# Fitting a nanobody to a Williamsia MmcQ/YjbR protein

The target is an MmcQ/YjbR family DNA-binding protein from Williamsia, or possibly one domain of it. The site is a largely helical surface, where many acidic side chains surround a small hydrophobic patch.

Target sequence: MTLSWESLCARAVELPEVTIGDHHGMGAIRFRKNVLATRPDDVVVRIMVAEDQIDETVAEFDWCTTVMWGAKPSAVAVTLAEADPEVVFDLLTDAWRRRAPKTMVARFDGL

The binder is a 122-residue nanobody that meets this surface with its three variable loops, CDR1, CDR2 and CDR3.

Starting sequence: QVQLVESGGGVVQPGRSLRLSCAASGFTFSRFLMGWYRQAPGKQRELVASIFSSISSTNYADSVKGRFTISRDNSKNTMYLQMNSLKPEDTAVYYCATGPGIFARAEYMDHWGQGTQVTVSS

All structures and outcomes here are computed, not measured. Each variant is compared with the parent sequence, the best design up to that point. Numbering is sequential along each chain, and residues are the binder's unless marked as the target's.

## Around the hydrophobic patch

Gly101→Ala adds a methyl group in CDR3, where the glycine only grazes target Asp94 and Arg97. The predicted interaction suffers, so glycine stays. The variant cannot be placed reliably on the target, leaving no contacts to explain why, though the loop may need glycine's small size or backbone freedom.

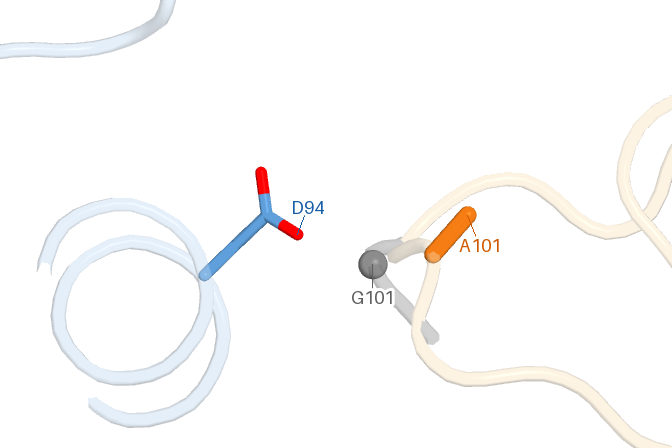
Gly101→Ala beside target Asp94, with the old side chain gray, the new one orange and target residues blue, as in all close-ups. Each close-up shows one of several predicted models, with close polar atoms joined by dashes; the description keeps to bonds found in a majority of the models.

Ser54→His enlarges a CDR2 residue that rests against target Glu86. The outcome is no real change in predicted binding, and the parent sequence stands. Histidine leans on the same glutamate, apparently adding little, while Arg31 loses its backbone hydrogen bond to target Arg97.

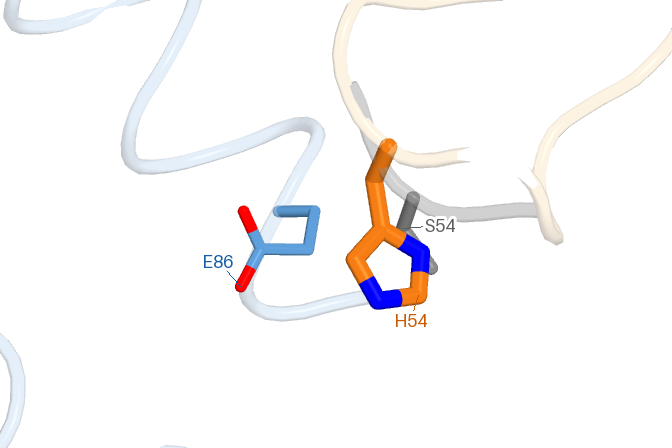
Ser54→His next to target Glu86.

In CDR1, Arg31→Tyr replaces a residue that lies against target Phe108, hydrogen-bonds to that residue's backbone, and reaches target Arg97 through its own backbone. For predicted binding, the change is strongly detrimental, and arginine stays. No dependable bound structure emerges; a rigid ring probably cannot reproduce arginine's mix of reach, packing and hydrogen bonding.

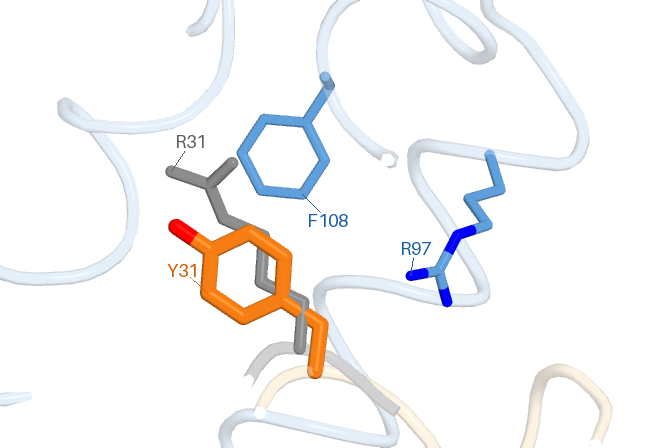
Arg31→Tyr with target Arg97 and Phe108.

Gly26→Tyr and Phe52→Leu come together. Gly26, in CDR1, brushes target Gly110 and Leu111, while Phe52, in CDR2, sits on target Phe61 and Val87 in the hydrophobic patch. In a word, the prediction is worse, and neither change is kept. The binder's placement becomes uncertain, and the loss cannot be assigned to either change alone.

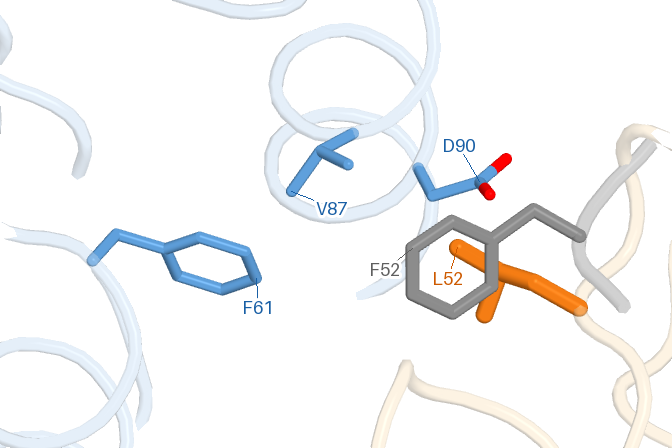
Phe52→Leu near target Phe61, Val87 and Asp90.

Next comes Tyr108→Glu in CDR3, where the tyrosine hydrogen-bonds to target Glu56. Binding drops sharply, per the model, so tyrosine remains. There is no trustworthy complex to inspect, but a carboxylate would plausibly be repelled by this acidic part of the site.

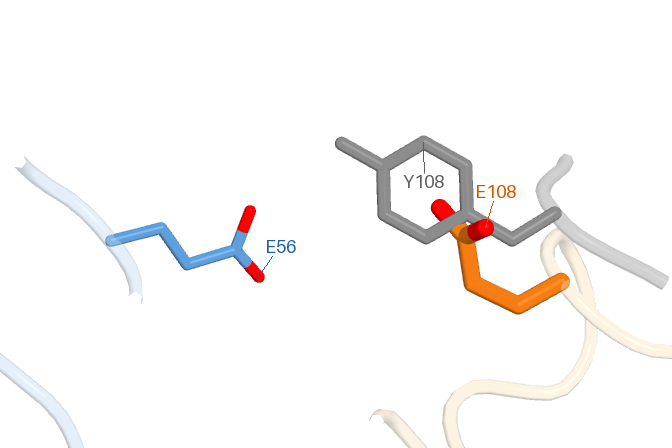
Tyr108→Glu beside target Glu56.

## CDR2 and target Glu86

Phe52→Ser takes the aromatic ring off target Phe61 and Val87. The predicted interaction benefits, and this variant becomes the parent sequence. Serine only skims target Asp90, and Ser57 loses a hydrogen bond to target Asp84, so the contacts do not explain the gain. A small polar residue may let the loop settle more comfortably.

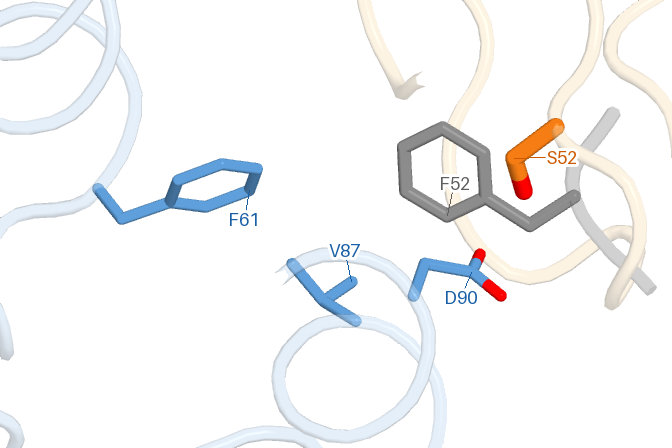
Phe52→Ser with target Phe61, Val87 and Asp90.

Ser54→Gly removes the side chain that rests on target Glu86. The outcome is a predicted gain in binding, and the change is carried forward. Glycine makes only glancing contact with target Glu86 and Asp90. Since histidine made no difference here earlier, the benefit may come from backbone shapes that glycine adopts more easily.

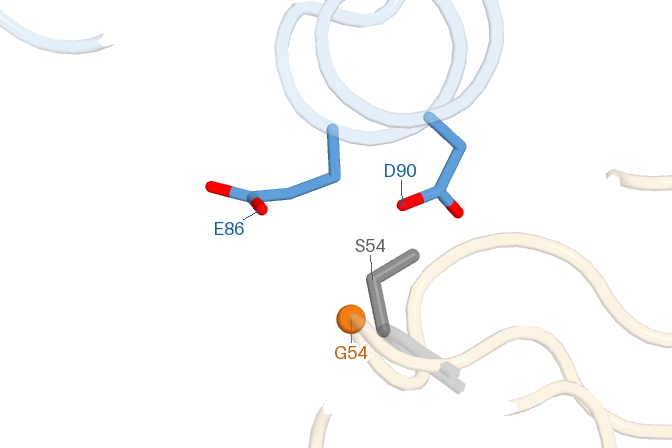
Ser54→Gly near target Glu86 and Asp90.

Next door, Ile55→Gly removes a branched side chain with no consistent target contact. For predicted binding, this is beneficial, and it joins the parent sequence. The backbones of Gly54, Gly55 and Ser56 now hydrogen-bond to target Glu86, as does the Ser56 side chain, although Thr28 loses its bond to the backbone of target Gly110. The more flexible loop seems to curl around the carboxylate, a common way for backbone NH groups to hold a negative charge.

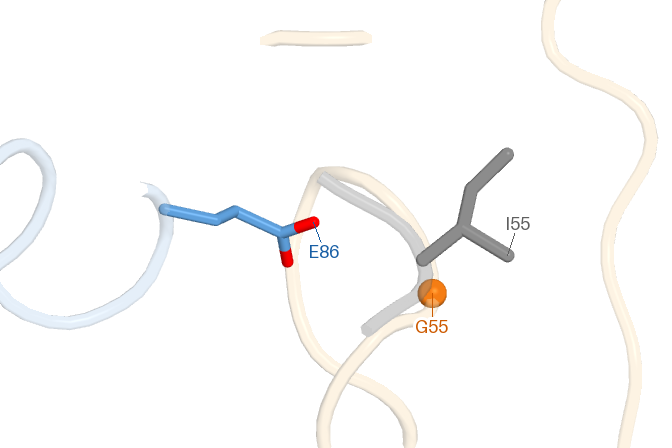
Ile55→Gly beside target Glu86.

## The polar rim of the site

Pro100→Asn replaces a CDR3 proline that presses against target Arg97. The one-word verdict on predicted binding is worse, so proline stays. Asparagine keeps that contact and even adds a hydrogen bond to the arginine. Proline's restraint on the loop is probably worth more than the extra bond.

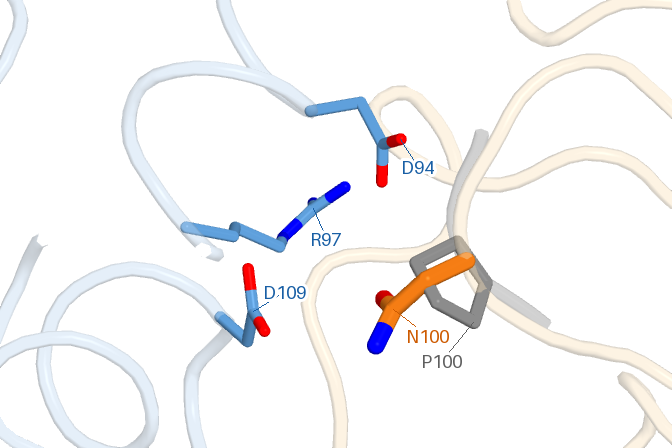
Pro100→Asn among target Asp94, Arg97 and Asp109.

Thr28→Lys alters a CDR1 residue whose backbone and side chain both hydrogen-bond to the backbone of target Asp109. Modelled binding holds steady, and threonine is retained. Lysine preserves the bond between backbones and lies along target Asp109 and Gly110, which may offset the lost hydroxyl bond.

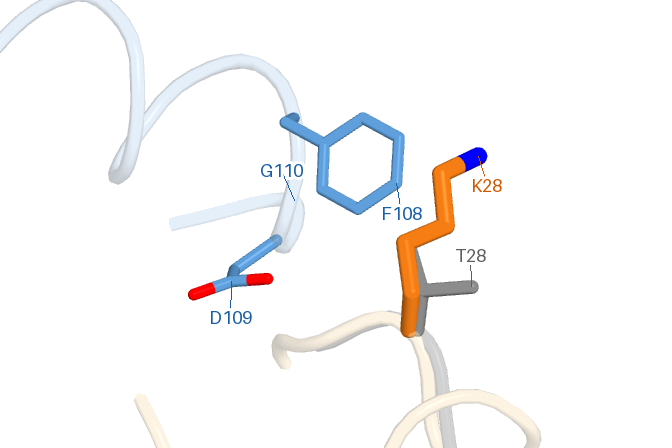
Thr28→Lys with target Phe108, Asp109 and Gly110.

Ser56→Asp changes a CDR2 residue whose hydroxyl bonds to target Asp84 and Glu86. The predicted interaction suffers badly, and serine stays. Aspartate keeps the backbone bond and packing with target Glu86, but loses the side-chain bonds and puts a negative charge beside that glutamate, the likely cause. Elsewhere, Asn59 loses a hydrogen bond to target Glu60, and Phe103 leaves target Gln53.

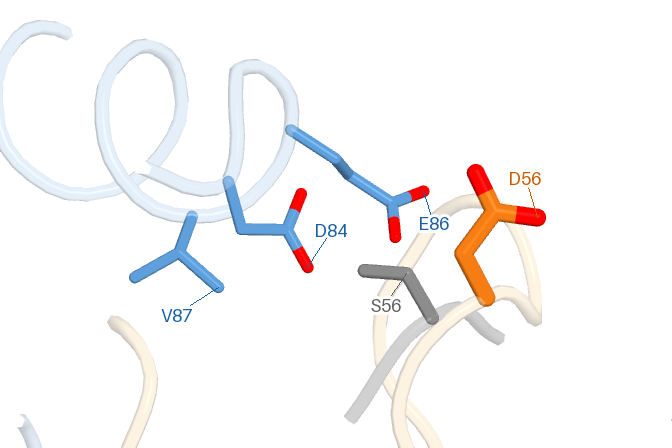
Ser56→Asp near target Asp84, Glu86 and Val87.

Pro100→Asp returns to the proline against target Arg97. The outcome is a large predicted loss of binding, and the change is dropped. Aspartate still touches the arginine, but it also sits close to target Asp94, and Phe103 again parts from target Gln53. Charge repulsion on top of losing proline would explain why this fares worse than asparagine.

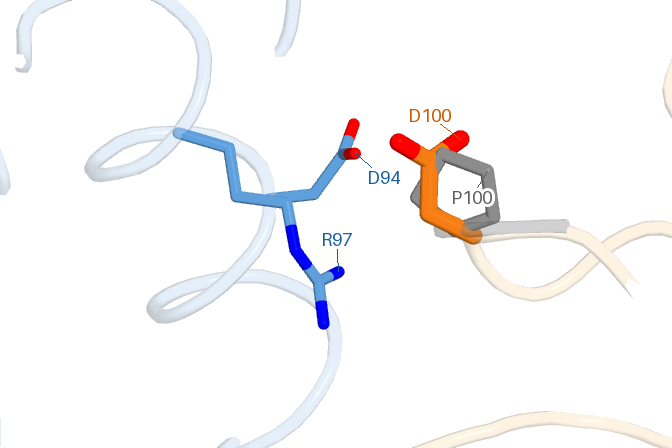
Pro100→Asp with target Asp94 and Arg97.

## The patch and its flanks

Ile102→Met changes the CDR3 residue nestled against target Phe61, Val87, Asp90 and Leu91. For predicted binding, it is neutral, so isoleucine remains. Methionine keeps these contacts except for target Phe61, and Arg31 regains its backbone bond to target Arg97. The patch appears to accept either hydrophobic shape.

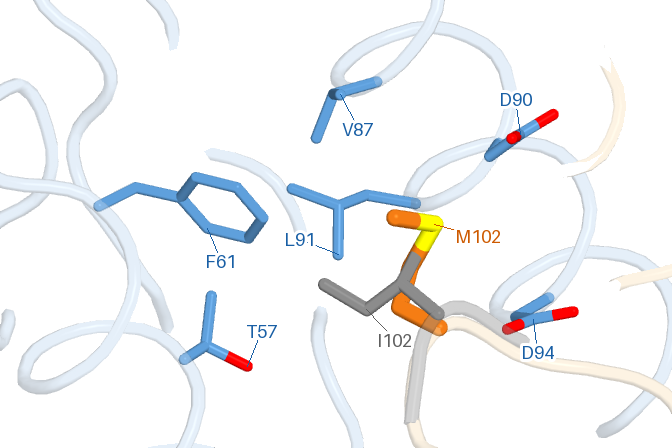
Ile102→Met among target Thr57, Phe61, Val87, Asp90, Leu91 and Asp94.

Ser57→Arg lengthens a CDR2 residue that only just reaches target Phe61 and Val87. Summed up in a word, the prediction is neutral, and the parent sequence stands. Arginine forms a salt bridge with target Glu60 and rests on target Phe61. However, Asn59 loses its bond to that glutamate and Phe103 its contact with target Gln53, so gains and losses may cancel.

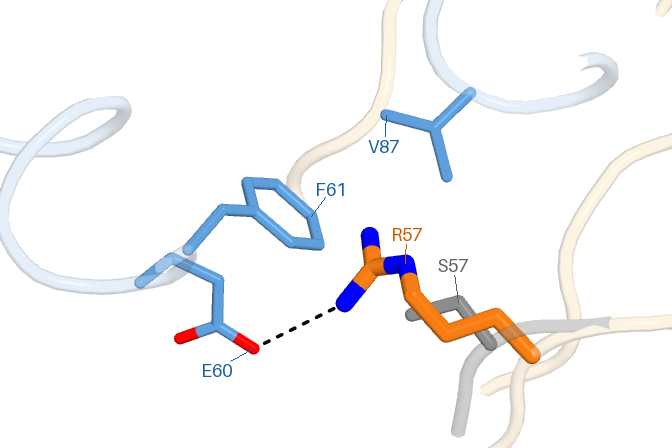
Ser57→Arg with target Glu60, Phe61 and Val87.

Phe32→Tyr is paired with Gly54→Ser. Phe32, in CDR1, leans on target Asp109, and the Gly54 backbone bonds to target Glu86. Computed binding stays about level, and neither change is adopted. Tyr32 adds a hydrogen bond to target Asp109, and Thr28 and Arg31 gain contacts too. Ser54 touches target Glu86, but positions 54 and 56 lose their hydrogen bonds to it. A gain in CDR1 may be masking a loss in CDR2, though the pair cannot establish that.

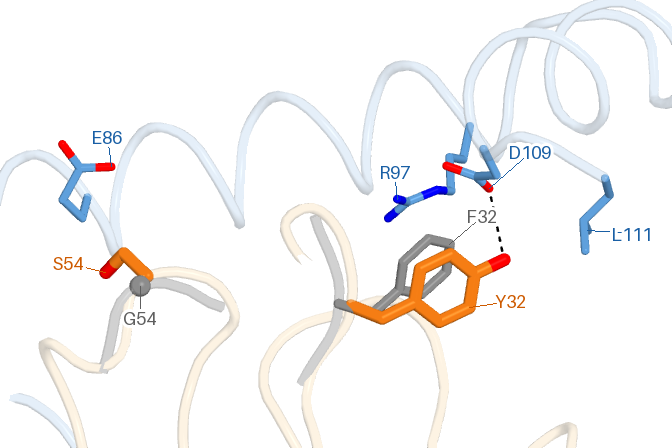
Phe32→Tyr and Gly54→Ser with target Glu86, Arg97, Asp109 and Leu111.

## Along the helix bearing target Glu56 and Glu60

Ser57→His comes with Phe103→Val. The serine grazes target Phe61 and Val87, while the CDR3 phenylalanine covers target Gln53, Glu56 and Thr57. The predicted interaction benefits, and both changes enter the parent sequence. His57 hydrogen-bonds to target Glu60 and sits against it and target Phe61, while Val103 still touches target Gln53 and Glu56. Arg105 gains packing with target Glu56, Tyr108 bonds to the backbone of target Asp52, and Arg31 recovers its bond to target Arg97. The loops may fit this helix more closely, but neither change can take the credit alone.

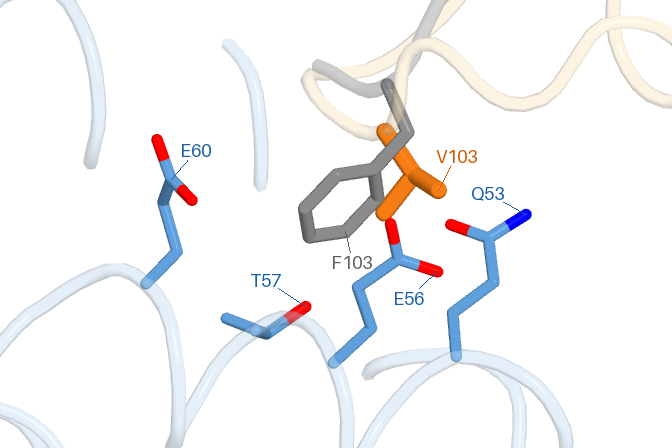
Phe103→Val beside target Gln53, Glu56, Thr57 and Glu60.

Tyr108→Arg replaces a tyrosine that now hydrogen-bonds to target Asp52 and lies against target Gln53. The predicted outcome is essentially unchanged binding, so tyrosine stays. Arginine keeps that packing and the bond to the aspartate's backbone, and adds a salt bridge with target Glu56. Meanwhile, Arg105 loses its packing on that glutamate, and Val103 trades target Gln53 for target Glu60. Set beside the earlier glutamate variant, this suggests that the position suits hydrogen-bond donors.

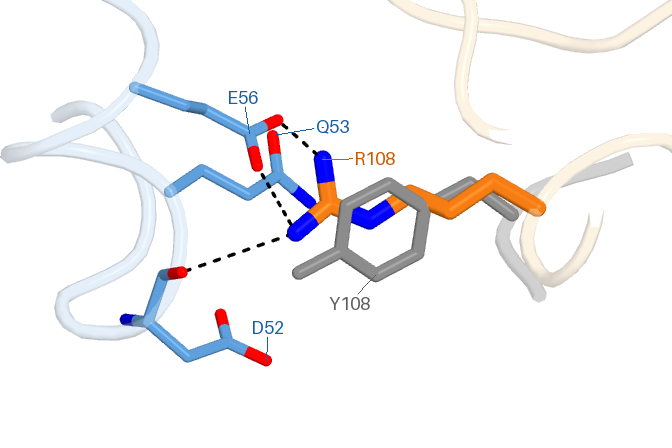
Tyr108→Arg with target Asp52, Gln53 and Glu56.

Ser52→Arg replaces a serine that by now hydrogen-bonds to target Glu86. For predicted binding, the change is detrimental, and serine is kept. Arginine instead forms a salt bridge with target Glu60 and contacts target Phe61. Ile102 shifts from target Phe61 toward target Val49 and Gln53, His57 loses its packing on target Glu60, and Pro100 swaps packing for a backbone bond with target Arg97. As with phenylalanine, bulk here may hinder the fit of neighboring residues.

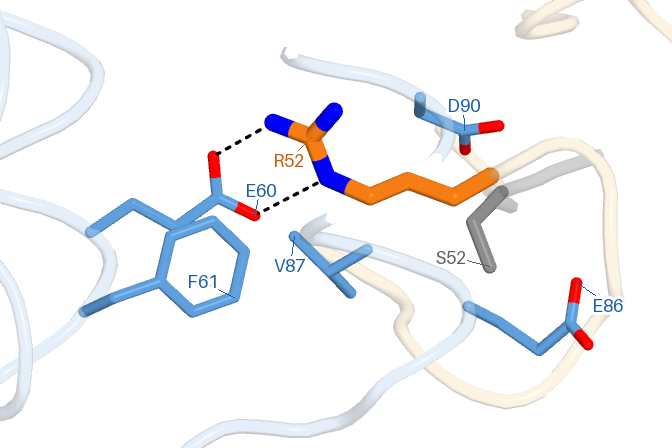
Ser52→Arg among target Glu60, Phe61, Glu86, Val87 and Asp90.

## The whole interface

The best design overall carries Phe52→Ser, Ser54→Gly, Ile55→Gly, Ser57→His and Phe103→Val. It is predicted to bind far better than the starting sequence, with a confidently modelled interface.

Final sequence: QVQLVESGGGVVQPGRSLRLSCAASGFTFSRFLMGWYRQAPGKQRELVASISSGGSHTNYADSVKGRFTISRDNSKNTMYLQMNSLKPEDTAVYYCATGPGIVARAEYMDHWGQGTQVTVSS

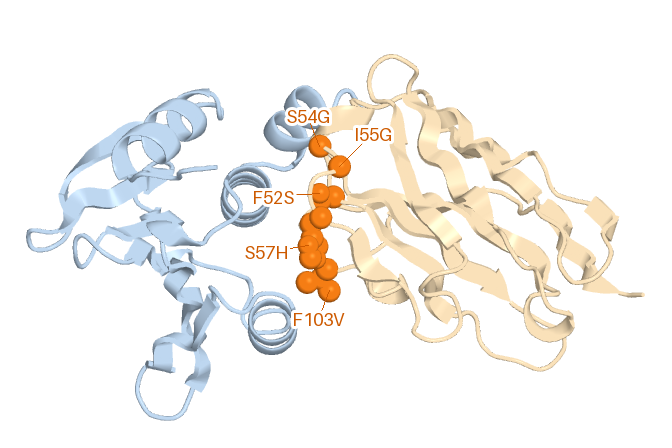
The final complex, with the target pale blue, the binder pale orange and side chains that differ from the start shown as orange spheres.

The predictions favor a compact, flexible CDR2 around target Glu86: serine at 52, glycines at 54 and 55, and a hydroxyl at 56. Nearby, Ser53 hydrogen-bonds to target Asp90, and His57 and Asn59 to target Glu60, although histidine's benefit is seen only together with Val103.

In CDR3, they favor Pro100 and Gly101, a hydrophobic residue at 102 for the patch, and tyrosine or arginine at 108, while Arg105 supplies a salt bridge to target Glu56. CDR1 holds the target's C-terminal end through Arg31, the backbone at 28 and an aromatic ring at 32.

The modelled results argue most strongly against acidic residues at 56, 100 and 108 and tyrosine at 31, and they also disfavor bulk at 52. Positive charge alone is not enough on this acidic surface: none of the added arginines improves predicted binding, even though each forms a salt bridge.